# Reshaping a minibinder against a Bacillota SGNH hydrolase-type esterase

Target sequence: MPKESYSILLAGDSISRGVVLDREKNKYVITERNYVNLVKGRIKGTIKNISRFGATILKGIEMIKKEFVREKPDVVVLEFGGNDCDFDWEQVAKNPEMEHFPKTDYHLFIQKLKEIIEFLKEFEVVPVLMTLPPLDADRYLKWISKASKEVEENILRWLGSVTKIYWWQERYNSAIRVIAEETKTLVIDVRSAFLYYPDFRNFLCEDGIHPNEEGHKIMAHKIGEYLKKHYPFLLKI

Starting binder sequence: SINLFTEEEKKIGARWAKEYEKRKGVNFSKKKRRRAIYLIISLLEEIKDNGEDLNDDEIYDAIRKLLDRQL

Backbone model:
Amino acid sequence: MPKESYSILLAGDSISRGVVLDREKNKYVITERNYVNLVKGRIKGTIKNISRFGATILKGIEMIKKEFVREKPDVVVLEFGGNDCDFDWEQVAKNPEMEHFPKTDYHLFIQKLKEIIEFLKEFEVVPVLMTLPPLDADRYLKWISKASKEVEENILRWLGSVTKIYWWQERYNSAIRVIAEETKTLVIDVRSAFLYYPDFRNFLCEDGIHPNEEGHKIMAHKIGEYLKKHYPFLLKI
Amino acid sequence: SINLFTEEEKKIGARWAKEYEKRKGVNFSKKKRRRAIYLIISLLEEIKDNGEDLNDDEIYDAIRKLLDRQL
């Protein structure tokens, strides 16, 4: 039944926190022009944003359980995977001949995403997944190499190809879509909104992995269109 | 199967849920008992993480406040 006001918990990582790269300072900052701020004025209710820089699905589960001790939301938006699929590039560069693993094992990511969805459904809280914005593998390789040819060469030796950076992320993005379908869970496909453009890199920061402010506008627009089409009762008139 | 909590944690949560039911004079449905167990375990984890040294009466009071609010 429609309510006058909805409680929305946003659990994500640096993207949902609104982190962008400040070109002048060459450091991460939180922009007020993030997709959450762009959308929240249109929603019937409140958005509590518990997103954290670097968060994985495991961290997200911890934060959500803690939040449920305080209060139970109507909706939880889950934006995870970008850090889960990432590697410790310092260790890769130091030991390129060794075996390296992503921050969250692929099968563990799938398992934990299913578990948090079931937990939310147990409490009759609506889970909403978000797909991952695409990354620019060339920019990201340059970024993690810290302007060192030696570091870059070692990372590439382990990877085999710069394209593997994108394929690793796509693997986790694909898992999100598969899980959403299998569990009949709502998903907002922000990735497709970026891929609509022939050169989506224009909407990413120089680090290749964070949407810039224009990228955040793309996300906000996609979320707005999704809600207008499927769940107009969540929007203000 | 939801495996966010160990079987040991679930047993502890179940004991506290039964204590709440006893003192309140209520009987949870199977679904409500699962929710109570999950909430109790999450609360006990937070108490432990905060380094709180609560006796059983203080723990029960925290659980009662939580379940009264959420269930």
């Amino acid at each position: 039944m429609p309510k006058e006001s909805y409680s929305i918990l946003l659990a994500g990582d640096s993207i949902s926190r609104g982190v962008v790269l400040d070109r002048e300072k060459n450091k991460y900052v939180i922009t007020e022009r993030n997709y959450v701020n762009l959308v929240k004025g249109r929603i019937k209710g409140t958005i509590k944003n518990i997103s954290r820089f670097g968060a994985t699905i495991l961290k997200g589960i911890e934060m959500i359980k803690k939040e449920f001790v305080r209060e139970k939301p109507d909706v939880v938006v889950l934006e995870f995977g970008g850090n889960d699929c990432d590697f410790d590039w310092e260790q890769v560069a130091k030991n390129p001949e060794m075996e390296h693993f992503p921050k969250t094992d692929y099968h563990l990511f799938i398992q934990k995403l299913k578990e948090i969805i079931e937990f939310l459904k147990e409490f009759e809280v609506v889970p909403v997944l978000m797909t991952l914005p695409p990354l620019d593998a060339d920019r990201y390789l340059k970024w993690i190499s810290k302007a060192s040819k030696e570091v870059e060469e070692n990372i590439l030796r382990w990877l085999g190809s710069v394209t593997k950076i994108y394929w690793w992320q796509e693997r986790y993005n694909s898992a999100i879509r598969v899980i959403a379908e299998e569990t009949k869970t709502l998903v907002i496909d922000v990735r497709s909104a970026f891929l609509y453009y022939p050169d989506f890199r224009n909407f990413l920061c120089e680090d290749g992995i964070h949407p810039n402010e224009e990228g955040h506008k793309i996300m906000a627009h996609k979320i707005g269109e999704y809600l207008k089409k499927h769940y107009p009762f969540l929007l203000k008139i | 199967s939801i495996n966010l909590f160990t079987e040991e944690e679930k047993k502890i949560g179940a004991r506290w849920a039964k204590e709440y039911e006893k003192r309140k004079g209520v009987n949870f449905s199977k679904k409500k008992r699962r929710r109570a167990i999950y909430l109790i375990i999450s609360l006990l984890e937070e108490i432990k993480d905060n380094g709180e040294d609560l006796n059983d009466d203080e723990i029960y009071d925290a659980i009662r406040k939580l379940l009264d609010r959420q269930l």

The target is an SGNH hydrolase-type esterase domain-containing protein from Bacillota, and the binder is a helical miniprotein of 71 residues. The site spans two helical stretches of the target, one carrying I61, E62, K65, K66, F68, V69 and R70, the other E115, E118, F119, E122 and F123, with K72 and E124 in adjoining loops. Hydrophobic side chains thus lie among charged ones, mostly basic on the first stretch and acidic on the second.

The starting binder meets this surface mainly through helix 2, joined by its N-terminal loop and the end of helix 3. Each variant is made from the current lead, the best design so far, and compared with it. All structures and effects on binding described here come from computation, not from experiment.

## L39F

Replacing binder L39 with phenylalanine makes the modelled interaction much weaker. The leucine, in helix 2, rests against target F123. An aromatic ring might seem a natural partner there, but the variant cannot be placed reliably on the target. One reading is that the space fits leucine and is too tight for a larger, rigid ring.

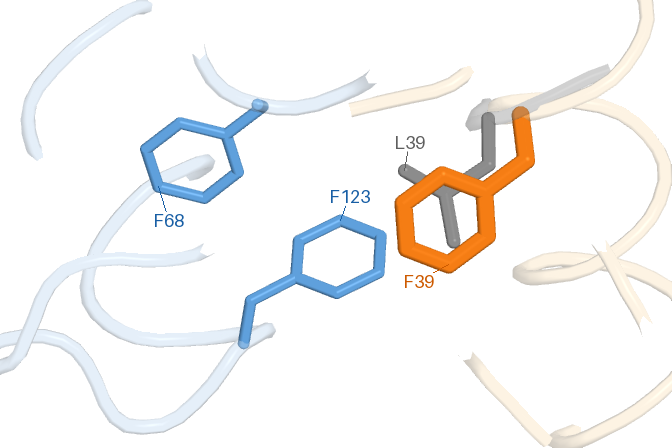
Binder substitution L39F beside target F68 and F123, with the old side chain in gray, the new one in orange and target residues in blue. Here and below, any dashes link polar atoms that lie close in one sampled model; some don't hold up in repeat predictions, and the text doesn't count them.

## K31Y

With K31Y, computed binding stays about level, and the starting design remains the current lead. The lysine in helix 2 forms a salt bridge with target E124, whereas the tyrosine only grazes target E122. Elsewhere, binder I2 gains contact with target F119. Either the salt bridge contributes little, as is common for exposed ion pairs, or the new packing offsets its loss.

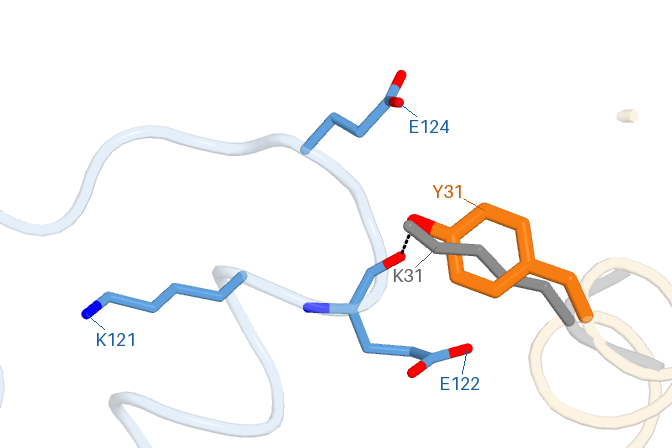
Binder substitution K31Y with target K121, E122 and E124.

## S1K and R34Y

The variant combining S1K and R34Y ranks far lower. In the current lead, S1 has no lasting contact with the target, while R34 in helix 2 pairs with the carboxylate of target E122. The variant has no dependable binding mode. Losing that salt bridge is a plausible cause, although the two substitutions are not tested apart.

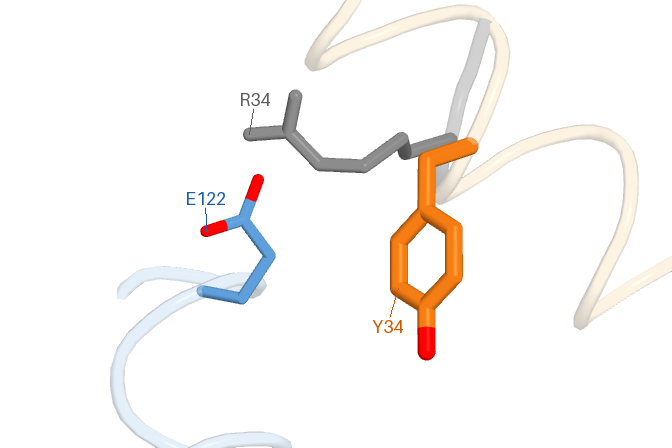
Binder substitution R34Y next to target E122.

## R69M

Computed binding goes down when binder R69 becomes methionine. From helix 3, the arginine hydrogen bonds to the backbone of target V69 and R70. Methionine is also long and flexible, but its side chain cannot donate a hydrogen bond. That probably explains the decline, though the modelled complex is too uncertain to show where the methionine lies.

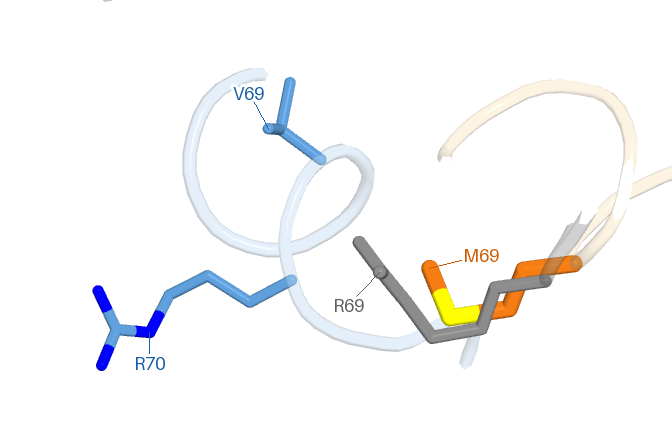
Binder substitution R69M with target V69 and R70.

## L4Y

The modelled interface deteriorates sharply with L4Y. Leucine reaches from the binder's N-terminal loop to target I61 and F119, a hydrophobic pair well matched to an aliphatic side chain. No trustworthy arrangement emerges for the tyrosine variant. Its greater bulk, or the cost of burying its hydroxyl, may keep the loop from settling.

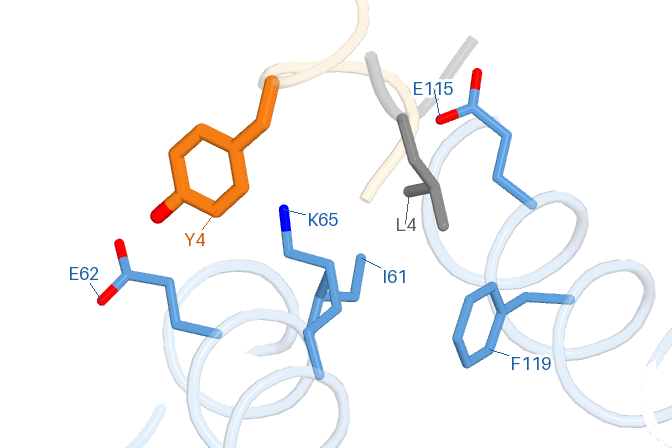
Binder substitution L4Y, with the variant laid onto the earlier design's pose, among target I61, E62, K65, E115 and F119.

## F5Y

F5Y leaves the ranking essentially unchanged and is not kept. Both rings at this loop position lie against target K65, whose long side chain offers a hydrocarbon surface as well as a charge. The ring appears to do the work, and the added hydroxyl seems neither to help nor to interfere.

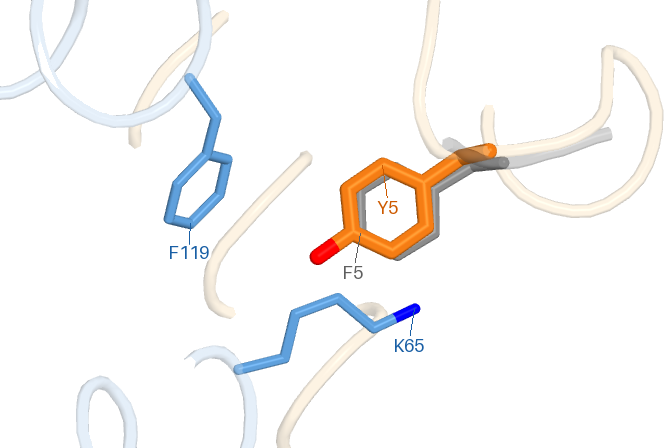
Binder substitution F5Y near target K65 and F119.

## Y38V

Changing binder Y38 to valine sends computed binding steeply down. The tyrosine projects from helix 2 and spreads across target F119, E122 and F123. Valine is probably too short to cover that surface, and its β-branched shape is less favorable in a helix. The variant's position on the target is unresolved, so these explanations cannot be separated.

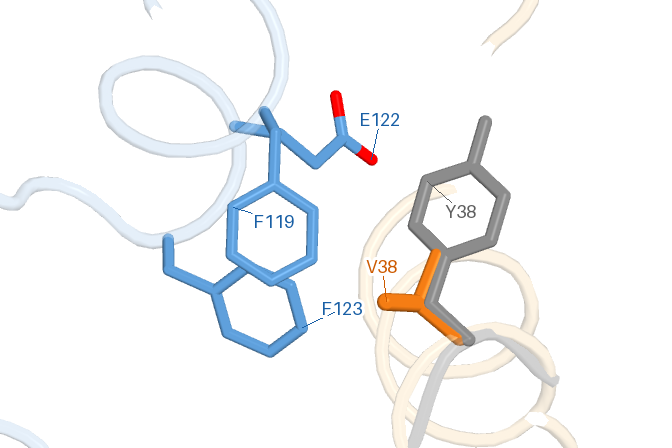
Binder substitution Y38V with target F119, E122 and F123.

## L39I and S42Y

Together, L39I and S42Y weaken the modelled interaction greatly. Both sit in helix 2, where L39 contacts target F123 and the small S42 contacts target K65. Neither new side chain can be located with confidence. Isoleucine moves the branch point closer to the backbone and tyrosine adds considerable volume, so either could disturb the fit of the helix.

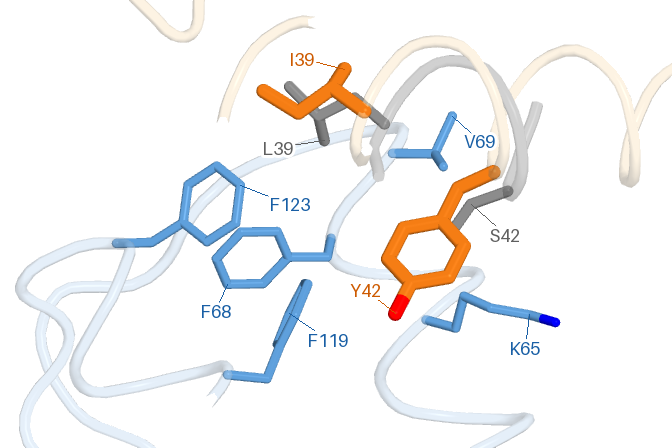
Binder substitutions L39I and S42Y facing target K65, F68, V69, F119 and F123.

## S1L

The S1L variant ranks about even with the current lead and is set aside. The terminal serine has no steady partner, and leucine merely brushes target E118 and E122, while binder Y38 loses contact with target F119. A hydrophobic group at a chain end, next to acidic residues, probably finds little to bury itself against.

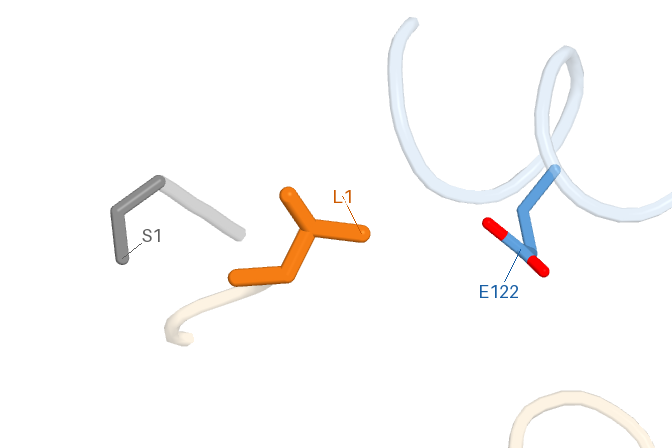
Binder substitution S1L near target E122, with the old binder laid onto the new pose.

## L43Y

Tyrosine in place of binder L43 ranks lower, so the starting design still leads. The leucine in helix 2 makes a simple aliphatic contact with target V69. The prediction leaves the variant's placement in doubt, but a larger, partly polar side chain may fit less neatly beside that small hydrophobic residue.

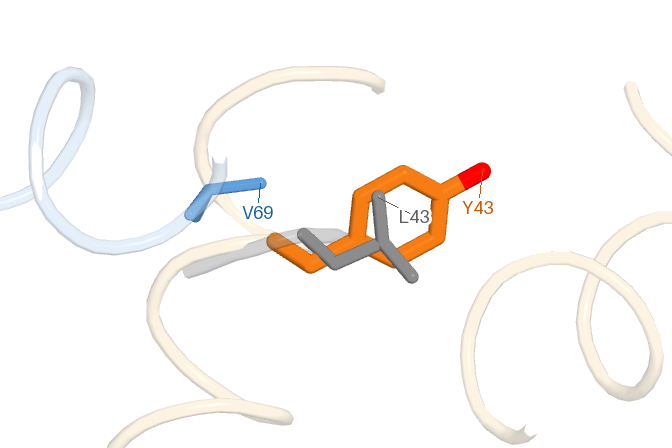
Binder substitution L43Y beside target V69.

## E46I

With E46I the modelled interface improves, and this variant becomes the current lead. The glutamate in helix 2 only skims target K66, V69 and R70, forming no salt bridge despite the nearby positive charges. Isoleucine settles against target K66 and V69. The likely lesson is that a basic patch need not call for an acid: nonpolar contact with a valine and the stem of a lysine can be worth more than a loosely placed charge.

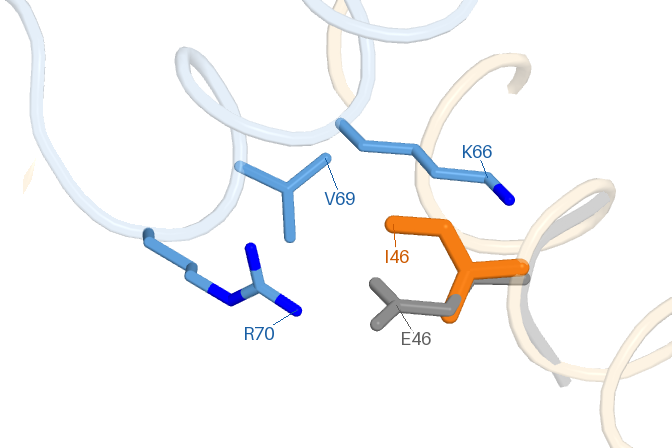
Binder substitution E46I with target K66, V69 and R70.

## S42Y and Q70K

Adding S42Y and Q70K to the E46I design lowers computed binding by a wide margin. Beforehand, binder S42 touches target K65, and Q70 in helix 3 hydrogen bonds to the backbone of target F68. Afterward, no reliable complex is predicted. Both variants containing S42Y fall far behind, which suggests that the ring is too large here, but each carries another substitution that could be responsible.

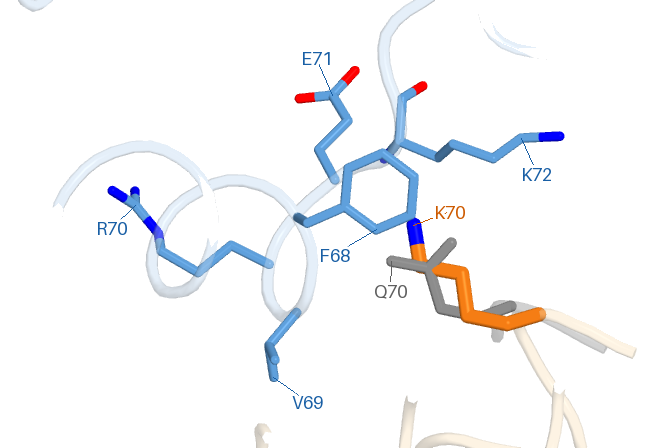
Binder substitution Q70K with target F68, V69, R70, E71 and K72.

## S42I

The modelled interaction gets stronger with S42I, which joins E46I in the current lead. Serine reaches only target K65, whereas isoleucine contacts target K65, V69 and F119, linking the two helical stretches of the site. A medium-sized hydrophobic side chain seems to fill space that serine leaves open, without the bulk of tyrosine.

The surroundings adjust too. Binder Q70 gains a hydrogen bond to the backbone of target V69, while binder L39 loses a contact with target F68 and binder L43 loses its contact with target V69. A substitution can thus give up some neighboring contacts and still come out ahead.

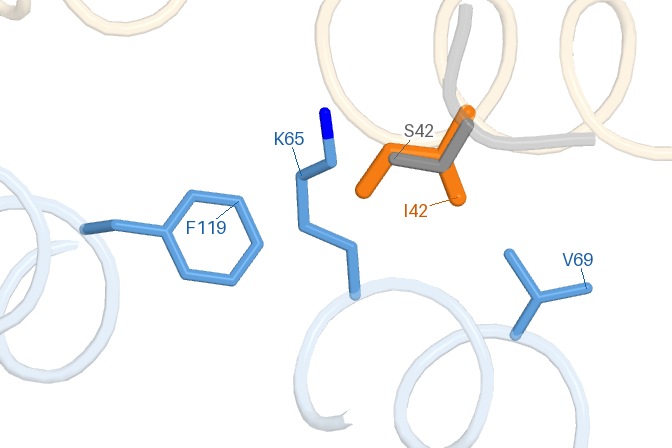
Binder substitution S42I among target K65, V69 and F119.

## S1T

S1T makes no appreciable difference to computed binding, and serine stays. Either residue makes only glancing contact with target E118. As with leucine at this position, the terminus appears too loosely engaged for the change to matter.

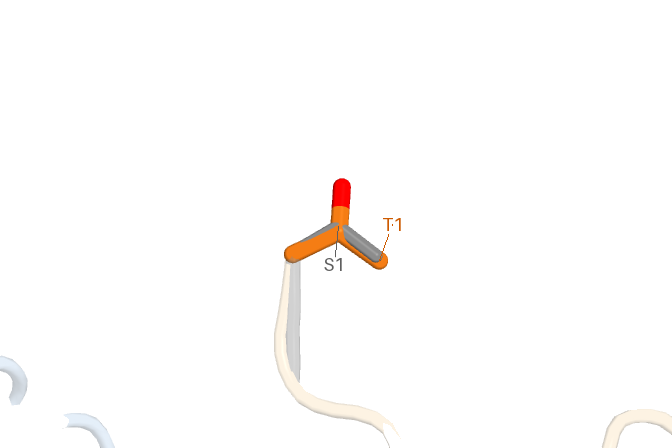
Binder substitution S1T, with no target residue close enough to be drawn.

## N3G and Q70L

The variant carrying N3G and Q70L ranks higher, and both substitutions are kept. In the binder's loop, N3 lies against target E115, which glycine scarcely reaches. In helix 3, Q70 gives up its hydrogen bonds to the backbone of target F68 and V69, and leucine makes nonpolar contact with that same valine. Binder L39 regains target F68, while binder I46 loses target V69.

Leucine may extend the hydrophobic cover over the valine, and glycine may let the loop adopt a more comfortable shape. Neither substitution is tested alone, so the gain belongs to the pair.

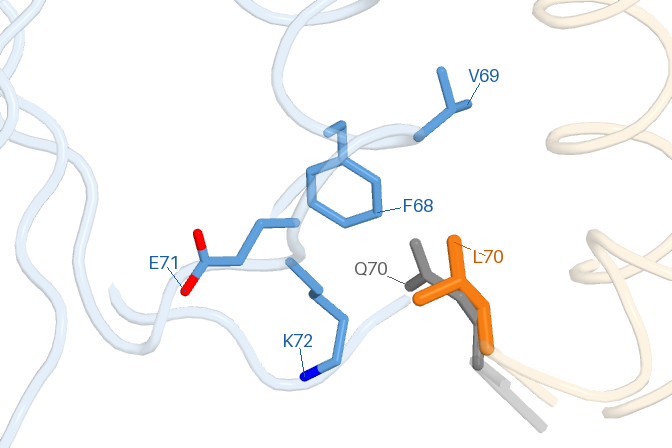
Binder substitution Q70L with target F68, V69, E71 and K72.

## The resulting design

The best design carries N3G, S42I, E46I and Q70L. It ranks far higher than the starting binder, and its interface is predicted with confidence.

Final binder sequence: SIGLFTEEEKKIGARWAKEYEKRKGVNFSKKKRRRAIYLIIILLEIIKDNGEDLNDDEIYDAIRKLLDRLL

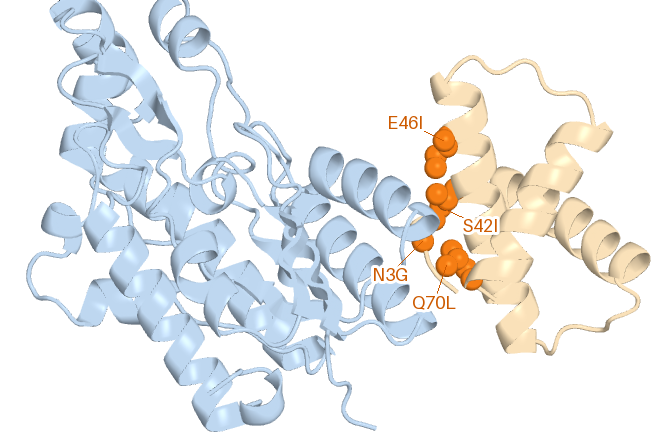
The whole final complex, with the target in pale blue, the binder in pale orange and side chains that differ from the start as orange spheres.

## What this target wants from a binder

The predictions favor medium-sized aliphatic side chains over the hydrophobic part of the site. Binder I42 spans target K65, V69 and F119, binder I46 lies along target K66, and binder L66 and L70 close around target V69. Leucine is also favored at binder position 4, against target I61 and F119, and at position 39, against target F68 and F123. Aromatic rings suit binder position 38, over target E122 and F123, and position 5, where phenylalanine and tyrosine fare alike.

Around this core, the favored design keeps its directed polar contacts. Binder R34 and R35 engage the target's acidic E122 and E124 edge, binder E45 pairs with target K65, and binder R69 hydrogen bonds to the target backbone. The roles of binder R35, E45 and L66 rest on modelled contacts alone, since no variant changes them. Binder position 31 tolerates tyrosine, and position 1 leucine or threonine, without gain.

The predictions disfavor replacing the leucines at binder positions 4, 39 and 43 with the aromatic residues tried, shrinking Y38 to valine, or removing the hydrogen bond donors of R69. Tyrosine at position 34 or 42 also looks risky, though that evidence comes only from paired substitutions. Overall, they favor preserving the existing hydrophobic anchors and arginine contacts while placing compact aliphatic side chains where small or loosely engaged polar residues face the target.